A tryptophan stood out among the strand residues at this site, in the company of a histidine, a cysteine and several valines. The target was an NFACT RNA-binding domain-containing protein from a viral metagenome, possibly just one domain of it, and the binder was a nanobody. No lab measurements were made: the structures were predicted, and a computed score decided each outcome.

Target sequence: MIEDHFRGYVIWIGRNQDENDELVTKASPEDYWLHLASVPSPHCIIDNPSGKRIHHKIIKHAAYLTKKYSKYSHVQKIDVCVTRIKFIKKTNKKGLVTVLNLIKIINS

Starting nanobody: QVQLVESGGGLVQTGGSLRLSCAASGRTFIILFMGWFRQAPGKEREFVSSIFWIGDSTFYANSVKGRFTISRDNAKNTVYLQMNSLKAEDTAVYYCAATRSIGGYVTDESLYEYWGQGTQVTVSS

Structure prediction before any mutation:
Amino acid sequence: MIEDHFRGYVIWIGRNQDENDELVTKASPEDYWLHLASVPSPHCIIDNPSGKRIHHKIIKHAAYLTKKYSKYSHVQKIDVCVTRIKFIKKTNKKGLVTVLNLIKIINS
Amino acid sequence: QVQLVESGGGLVQTGGSLRLSCAASGRTFIILFMGWFRQAPGKEREFVSSIFWIGDSTFYANSVKGRFTISRDNAKNTVYLQMNSLKAEDTAVYYCAATRSIGGYVTDESLYEYWGQGTQVTVSS
């Protein structure tokens, strides 16, 4: 899995279905989760140990990384879903999650 | 828990138009994508169109691009499919579908967990 450091935050990106599943399983409820809205993509986790709302510049950078490491890095614009781990539920299909509440959409 | 009810199907001549509607009820605030699939007799169900319920993105199968237009009215919890320049090969049962899930292709029926009962569209020459 990919580890990025940005403005004091740690951002994780899964490289495959097993890493994506591991990231979601191990994440804390207040961590941020990002994924491309309409296609399979890496799962991206922003560690959020404070549990507080983080600055949109951090979320925007994570959205860029999510797209960059996807098969769609060269698509001109694509929607990225953003929420917290507490608002997603794993399904019995790896890589597929149910979203209970969506915080933000970033067109990246 | 979401219920979907399609309407607007019927018989139409080649080159004609129909507008399908799909009204959603129940916990509609959880919907992320809503769209249409169709199934002709003896064929697998296939993707027609989908719309991001809370965004601006729309998606179309290549066979319907330029002829079909998907739209939504969030105040009415309704999605529409405007079907123009209809062809015999558009004859099918049209199903409304919705999902609250992320991680798959919006063109893949396995992403969608809520389905209507279907409405028949028949295009005759």

Numbering runs sequentially along each chain, without an antibody numbering scheme. Every replacement was made in the binding loops (CDRs) of the baseline, the best nanobody so far.

## Trial 1: Position 106

V106->A shortened a CDR3 residue that lay against the target's S38 and shared a backbone hydrogen bond with it. Predicted binding was essentially unchanged, and the baseline stayed. Alanine kept both interactions, suggesting that valine's extra methyl groups added little.

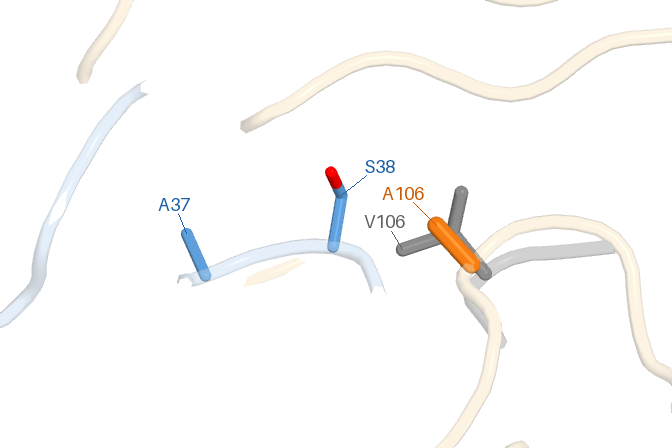
V106->A near the target's A37 and S38, with the old side chain gray, the new one orange and target residues blue. Only one of the repeated predictions is pictured each time, with dashes for its possible hydrogen bonds; the discussion ignores those that don't recur across predictions.

## Trial 2: Positions 32 and 103

In L32->F/G103->L, the CDR1 leucine had rested on the target's V99, while the CDR3 glycine had only grazed the target's H35, V39, P40, G95 and L96. The predicted effect was strongly negative, and the pair was dropped. The model could not place this binder reliably. Either larger side chain may have crowded the interface.

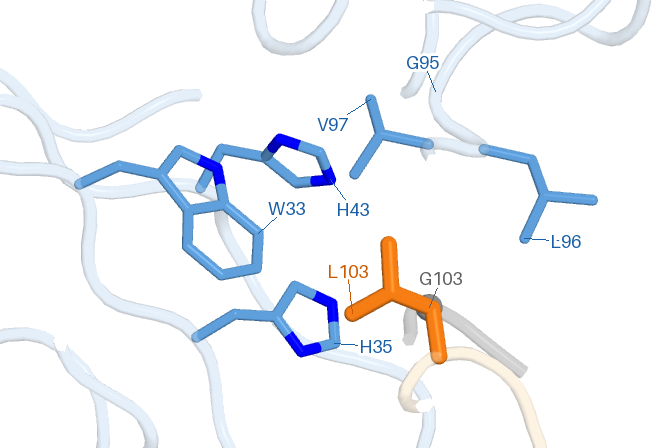
G103->L with the target's W33, H35, H43, G95, L96 and V97.

## Trial 3: Positions 57, 105 and 106

S57->N/Y105->L/V106->M altered a CDR2 serine hydrogen-bonded to the target's D79, a CDR3 tyrosine touching the target's V39, P40 and Y72, and the valine on the target's S38. This variant was far inferior by the score and was discarded. Most local contacts survived, but L105 lacked the hydrogen bond to Y72, and the binder's F33 came away from the target's A37 and S38. The loops may have shifted, though no single replacement could be blamed.

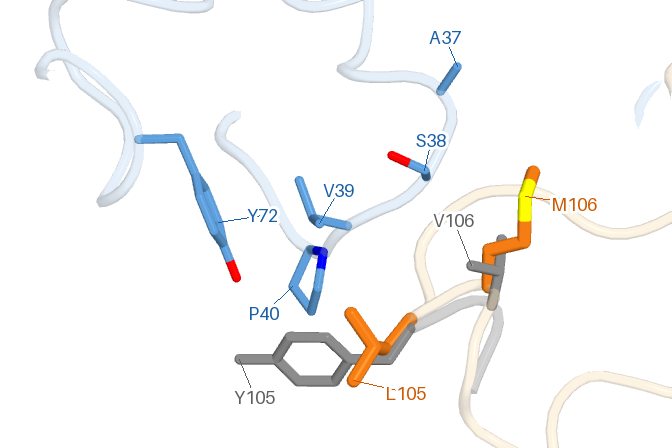
Y105->L/V106->M beside the target's A37, S38, V39, P40 and Y72.

## Trial 4: Positions 33 and 102

F33->S/I102->T changed two hydrophobic residues. CDR1's F33 had covered the target's A37 and S38. CDR3's I102 had sat among the target's W33, H35, A37, C81 and V99, with a backbone hydrogen bond to V97.

Predicted affinity was lower, so the baseline held. The serine made no lasting contact. Threonine kept the V97 bond and added one to the A37 backbone, but packed only against W33. The new bond probably could not repay the nonpolar contact lost at both positions.

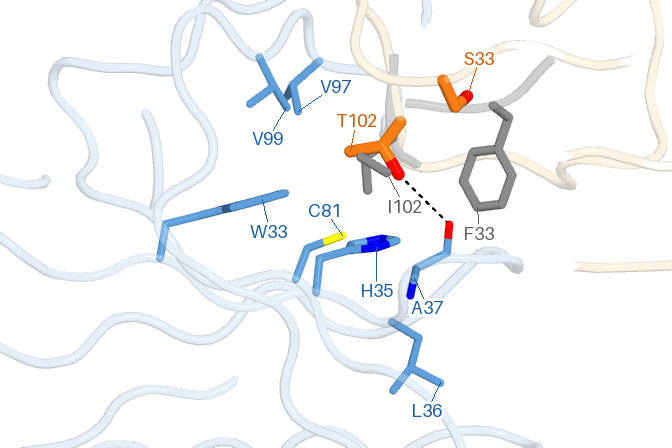
F33->S/I102->T amid the target's W33, H35, L36, A37, C81, V97 and V99.

## Trial 5: Position 111

L111->A trimmed a CDR3 leucine that touched the target's L96. The predicted effect was neutral, and leucine was retained. Alanine no longer made steady contact with the target, so this hydrophobic pairing appeared dispensable.

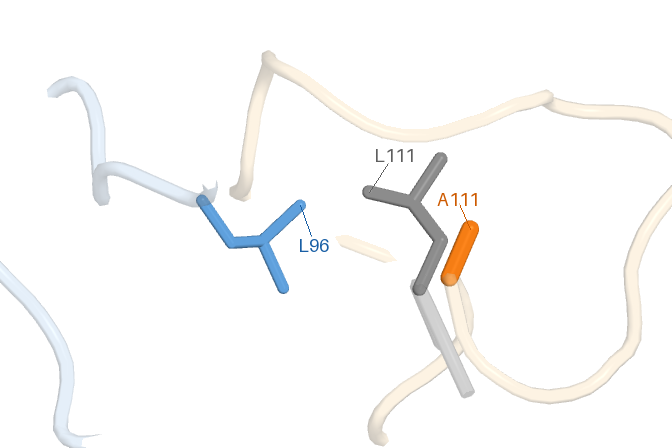
L111->A and the target's L96.

## Trial 6: Positions 55, 101 and 105

G55->N/S101->R/Y105->F involved a CDR2 glycine with no regular partner, a CDR3 serine against the target's L96, and the tyrosine hydrogen-bonded to the target's Y72. The variant was predicted to bind better and became the baseline.

N55 formed a hydrogen bond to the target's D79, and R101 lay along the target's V97, although near the like charge of K93. F105 stayed on the target's V39 and P40 without the hydroxyl bond. The added contacts may explain the gain, but their shares could not be separated.

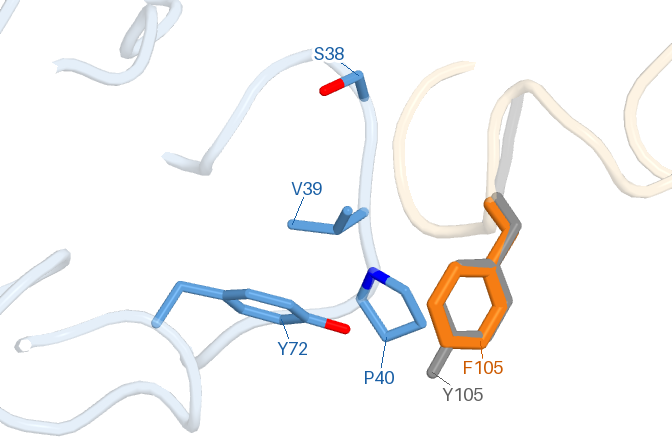
Y105->F next to the target's S38, V39, P40 and Y72.

## Trial 7: Position 100

R100->T replaced a CDR3 arginine that leaned on the target's T98 and made a backbone hydrogen bond with the target's V99. Predicted binding was stronger, and threonine was carried forward.

The backbone bond remained while the T98 contact disappeared. Elsewhere, the binder's F29 reached the target's L100, its R101 met the target's T91, and its S110 hydrogen-bonded to the target's K93. A compact, β-branched residue may have suited this strand-like pairing, and removing a charge beside R101 may also have helped the loop settle.

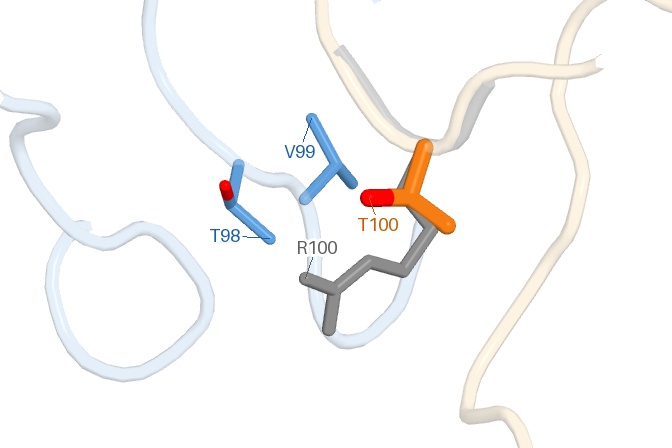
R100->T alongside the target's T98 and V99.

## Trial 8: Positions 57 and 104

S57->R/G104->L changed the serine bonded to the target's D79 and a CDR3 glycine that by then shared a backbone hydrogen bond with the target's V39. The predicted effect was positive, and both replacements joined the baseline.

R57 made a salt bridge with D79, while L104 gave up the backbone bond and packed against the target's L96. The binder's F105 reached the target's Y72, and its R101 was no longer close to the target's K93, though the S110 bond was lost. Charge pairing and added hydrophobic contact were both plausible contributors.

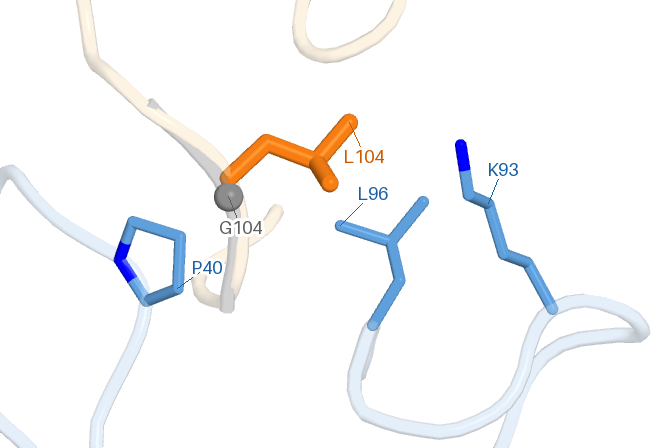
G104->L with the target's P40, K93 and L96.

## Trial 9: Positions 103 and 105

G103->H/F105->P replaced the lightly touching glycine and the ring lying on the target's V39, P40 and Y72. The pair was inferior by the score and was not kept. Histidine hydrogen-bonded to the target's Q17, H35, H43 and G95 backbone. However, proline touched only P40, and the binder's I102 left the target's A37. Lost packing or a strained loop may have outweighed the new bonds.

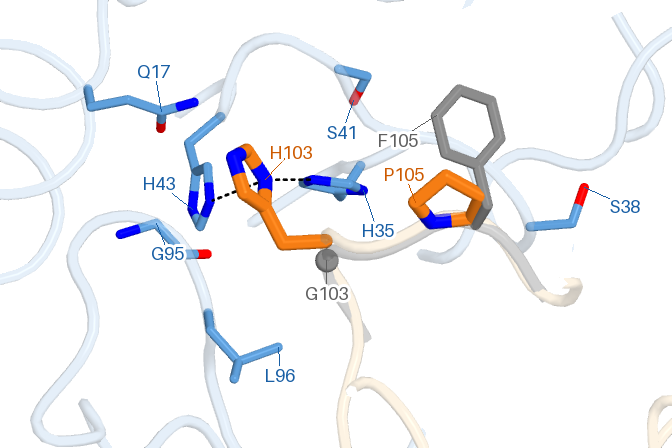
G103->H/F105->P among the target's Q17, H35, S38, S41, H43, G95 and L96.

## Trial 10: Positions 32 and 100

L32->V/T100->N altered two neighbors of the target's V99, which leucine met through its side chain and threonine through its backbone. Predicted affinity stayed about level, as did the baseline's standing. Valine hardly reached V99, while asparagine preserved the backbone bond. Position 100 apparently did not require β-branching.

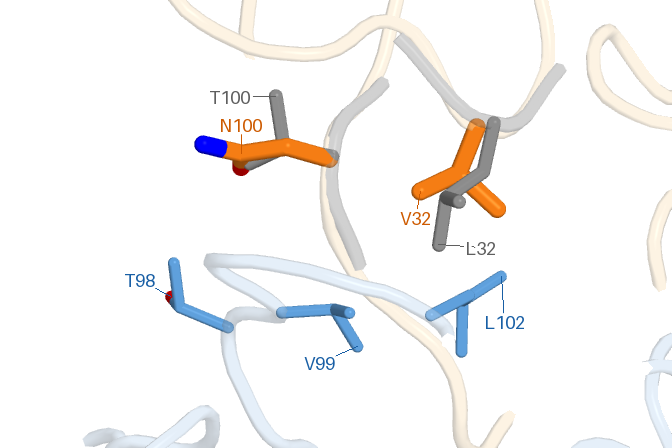
L32->V/T100->N near the target's T98, V99 and L102.

## Trial 11: Position 102

I102->R put a long, charged side chain where isoleucine had nestled among the target's W33, H35, A37, C81 and V99. Predicted binding was much weaker, and isoleucine stayed. No reliable bound arrangement emerged. The likely cause was forcing a bulky charge into a largely nonpolar pocket with no acidic partner.

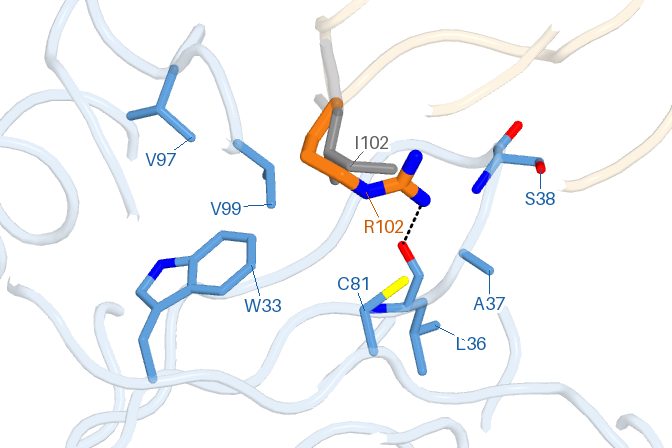
I102->R with the target's W33, L36, A37, S38, C81, V97 and V99.

## Trial 12: Positions 30 and 52

In I30->P/F52->L, the CDR1 isoleucine had brushed the target's V99 through L102, and the CDR2 phenylalanine had rested on the target's A37 and I105. The score did not clearly separate this variant from the baseline, which remained. Proline was similarly peripheral, and leucine kept the I105 contact, suggesting that an aromatic ring was optional at position 52.

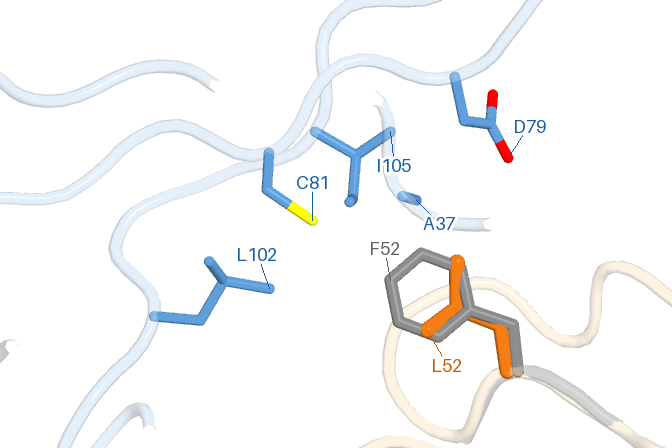
F52->L beside the target's A37, D79, C81, L102 and I105.

## Trial 13: Positions 30, 52 and 105

I30->S/F52->L/F105->R revisited those two residues, along with the ring on the target's V39, P40 and Y72. The variant was predicted to bind about equally well and was not adopted. Serine hydrogen-bonded to the target's L100 backbone, while leucine made only faint contact. Arginine lay on P40 and hydrogen-bonded to Y72, so polar gains may have offset reduced packing.

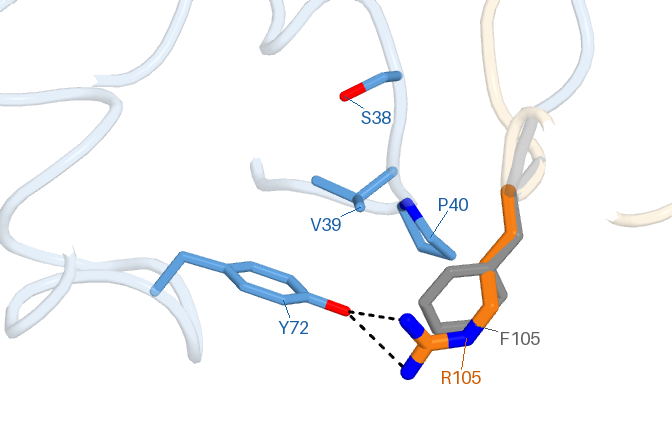
F105->R against the target's S38, V39, P40 and Y72.

## Trial 14: Positions 102 and 104

I102->W/L104->M changed the isoleucine in the pocket by the target's W33 and the leucine on the target's L96. Predicted affinity was far lower, and neither replacement was kept. Methionine still touched L96. Tryptophan retained most pocket contacts but missed the target's H35, and the binder's I54 lost the target's I105. An oversized ring may have displaced the binder, although it was not tested alone.

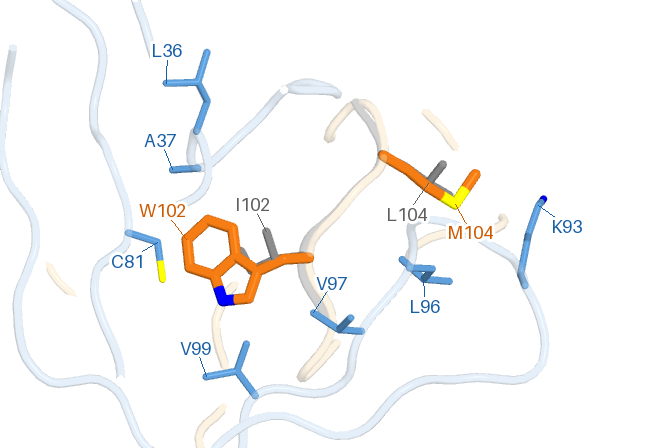
I102->W/L104->M with the target's L36, A37, C81, K93, L96, V97 and V99.

## Trial 15: Position 32

L32->Q swapped the leucine on the target's V99 for a polar residue of similar size. There was no clear predicted effect, so the baseline stood. Glutamine touched the target's V99 and L102 and hydrogen-bonded to the V99 backbone. This spot seemed to accept either polar or nonpolar chemistry.

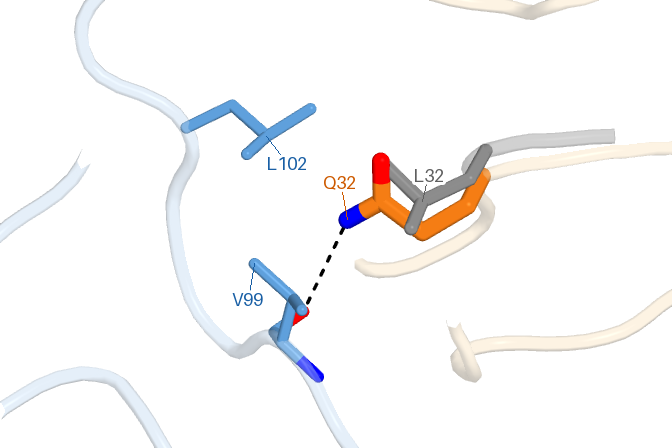
L32->Q near the target's V99 and L102.

## Trial 16: Position 105

F105->W enlarged the ring resting on the target's V39, P40 and Y72. Predicted binding was comparable, and phenylalanine stayed. Tryptophan touched the same residues, suggesting that there was room for it but little more to gain.

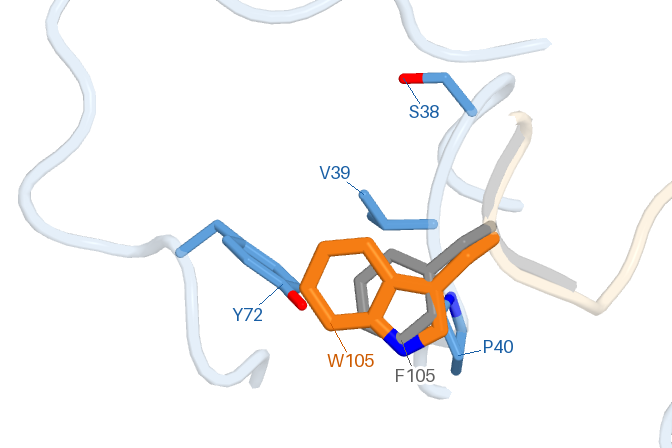
F105->W beside the target's S38, V39, P40 and Y72.

## Trial 17: Positions 52, 102 and 106

F52->L/I102->Y/V106->H altered the ring on the target's A37 and I105, the pocket isoleucine, and the valine on the target's S38. The variant was predicted to bind much worse and was set aside.

Leucine and histidine kept their predecessors' contacts, but tyrosine missed A37. The binder's L32, F33 and F59 also lost the target's V99, A37 and S38, respectively. Since F52->L had been tolerated earlier, suspicion fell on the added bulk at position 102 or 106.

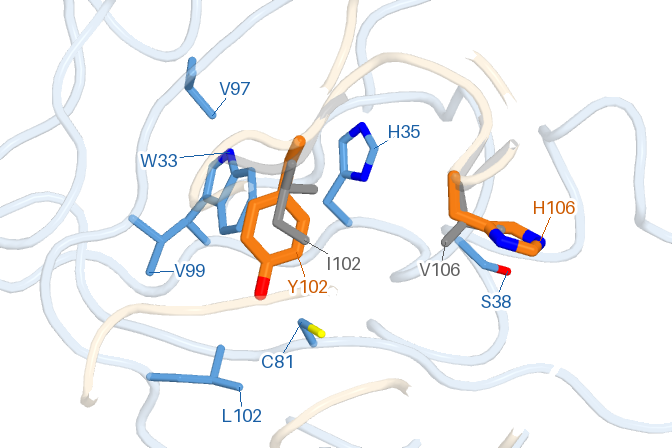
I102->Y/V106->H amid the target's W33, H35, S38, C81, V97, V99 and L102.

## Trial 18: Positions 52, 100 and 101

F52->W/T100->Y/R101->L replaced the same CDR2 ring, the threonine paired with the target's V99, and the arginine lying along the target's T91, L96 and V97. The predicted effect was sharply negative, leaving the baseline in place. Tryptophan added contacts with the target's C81 and S38, and tyrosine reached the target's T98. Leucine touched L96 and T98 but lost T91 and V97. These contacts did not readily explain so large a drop.

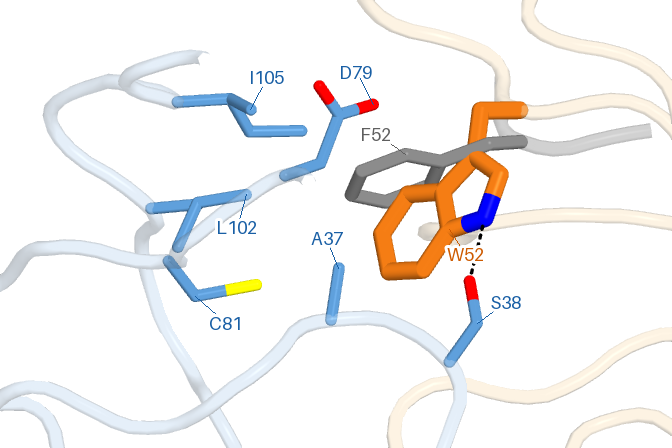
F52->W with the target's A37, S38, D79, C81, L102 and I105.

## What the target wants

The best design came from trial 8 and carried G55->N/S57->R/R100->T/S101->R/G104->L/Y105->F. It was far superior to the starting nanobody by the score, with a confidently predicted interface.

Final nanobody: QVQLVESGGGLVQTGGSLRLSCAASGRTFIILFMGWFRQAPGKEREFVSSIFWINDRTFYANSVKGRFTISRDNAKNTVYLQMNSLKAEDTAVYYCAATTRIGLFVTDESLYEYWGQGTQVTVSS

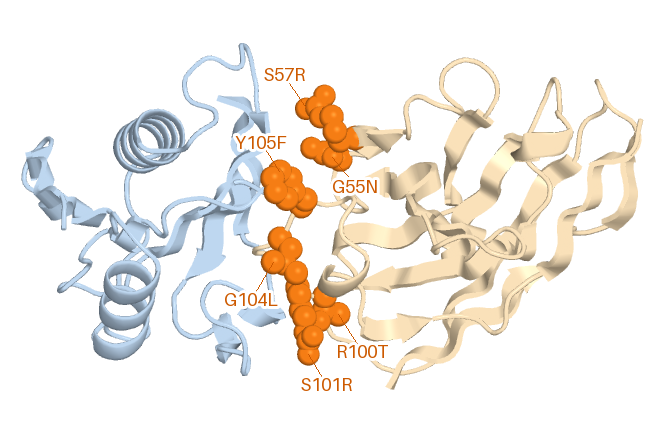
The whole final complex, with the target pale blue, the binder pale orange and side chains that differ from the start as orange spheres.

The predictions favored a CDR3 whose backbone paired with the target's V99, V97 and S38 through binder positions 100, 102 and 106. At its center, they favored isoleucine at 102, in the pocket formed by the target's W33, H35, A37, C81 and V99. Position 100 suited a small, neutral residue, and 105 suited an aromatic ring over the target's V39, P40 and Y72, though arginine was tolerated there.

Around that core, the predictions favored combinations that placed the binder's N55 and R57 against the target's acidic D79, its R101 along the target's V97, and its L104 on the target's L96. The binder's F33 and a phenylalanine or leucine at 52 supplied further nonpolar contact. Binder positions 30, 32 and 111 were more forgiving.

The clearest thing to avoid was arginine at binder position 102. Aromatic or small polar residues there, and any enlargement of the binder's G103, also accompanied weaker predicted binding, although only alongside other replacements.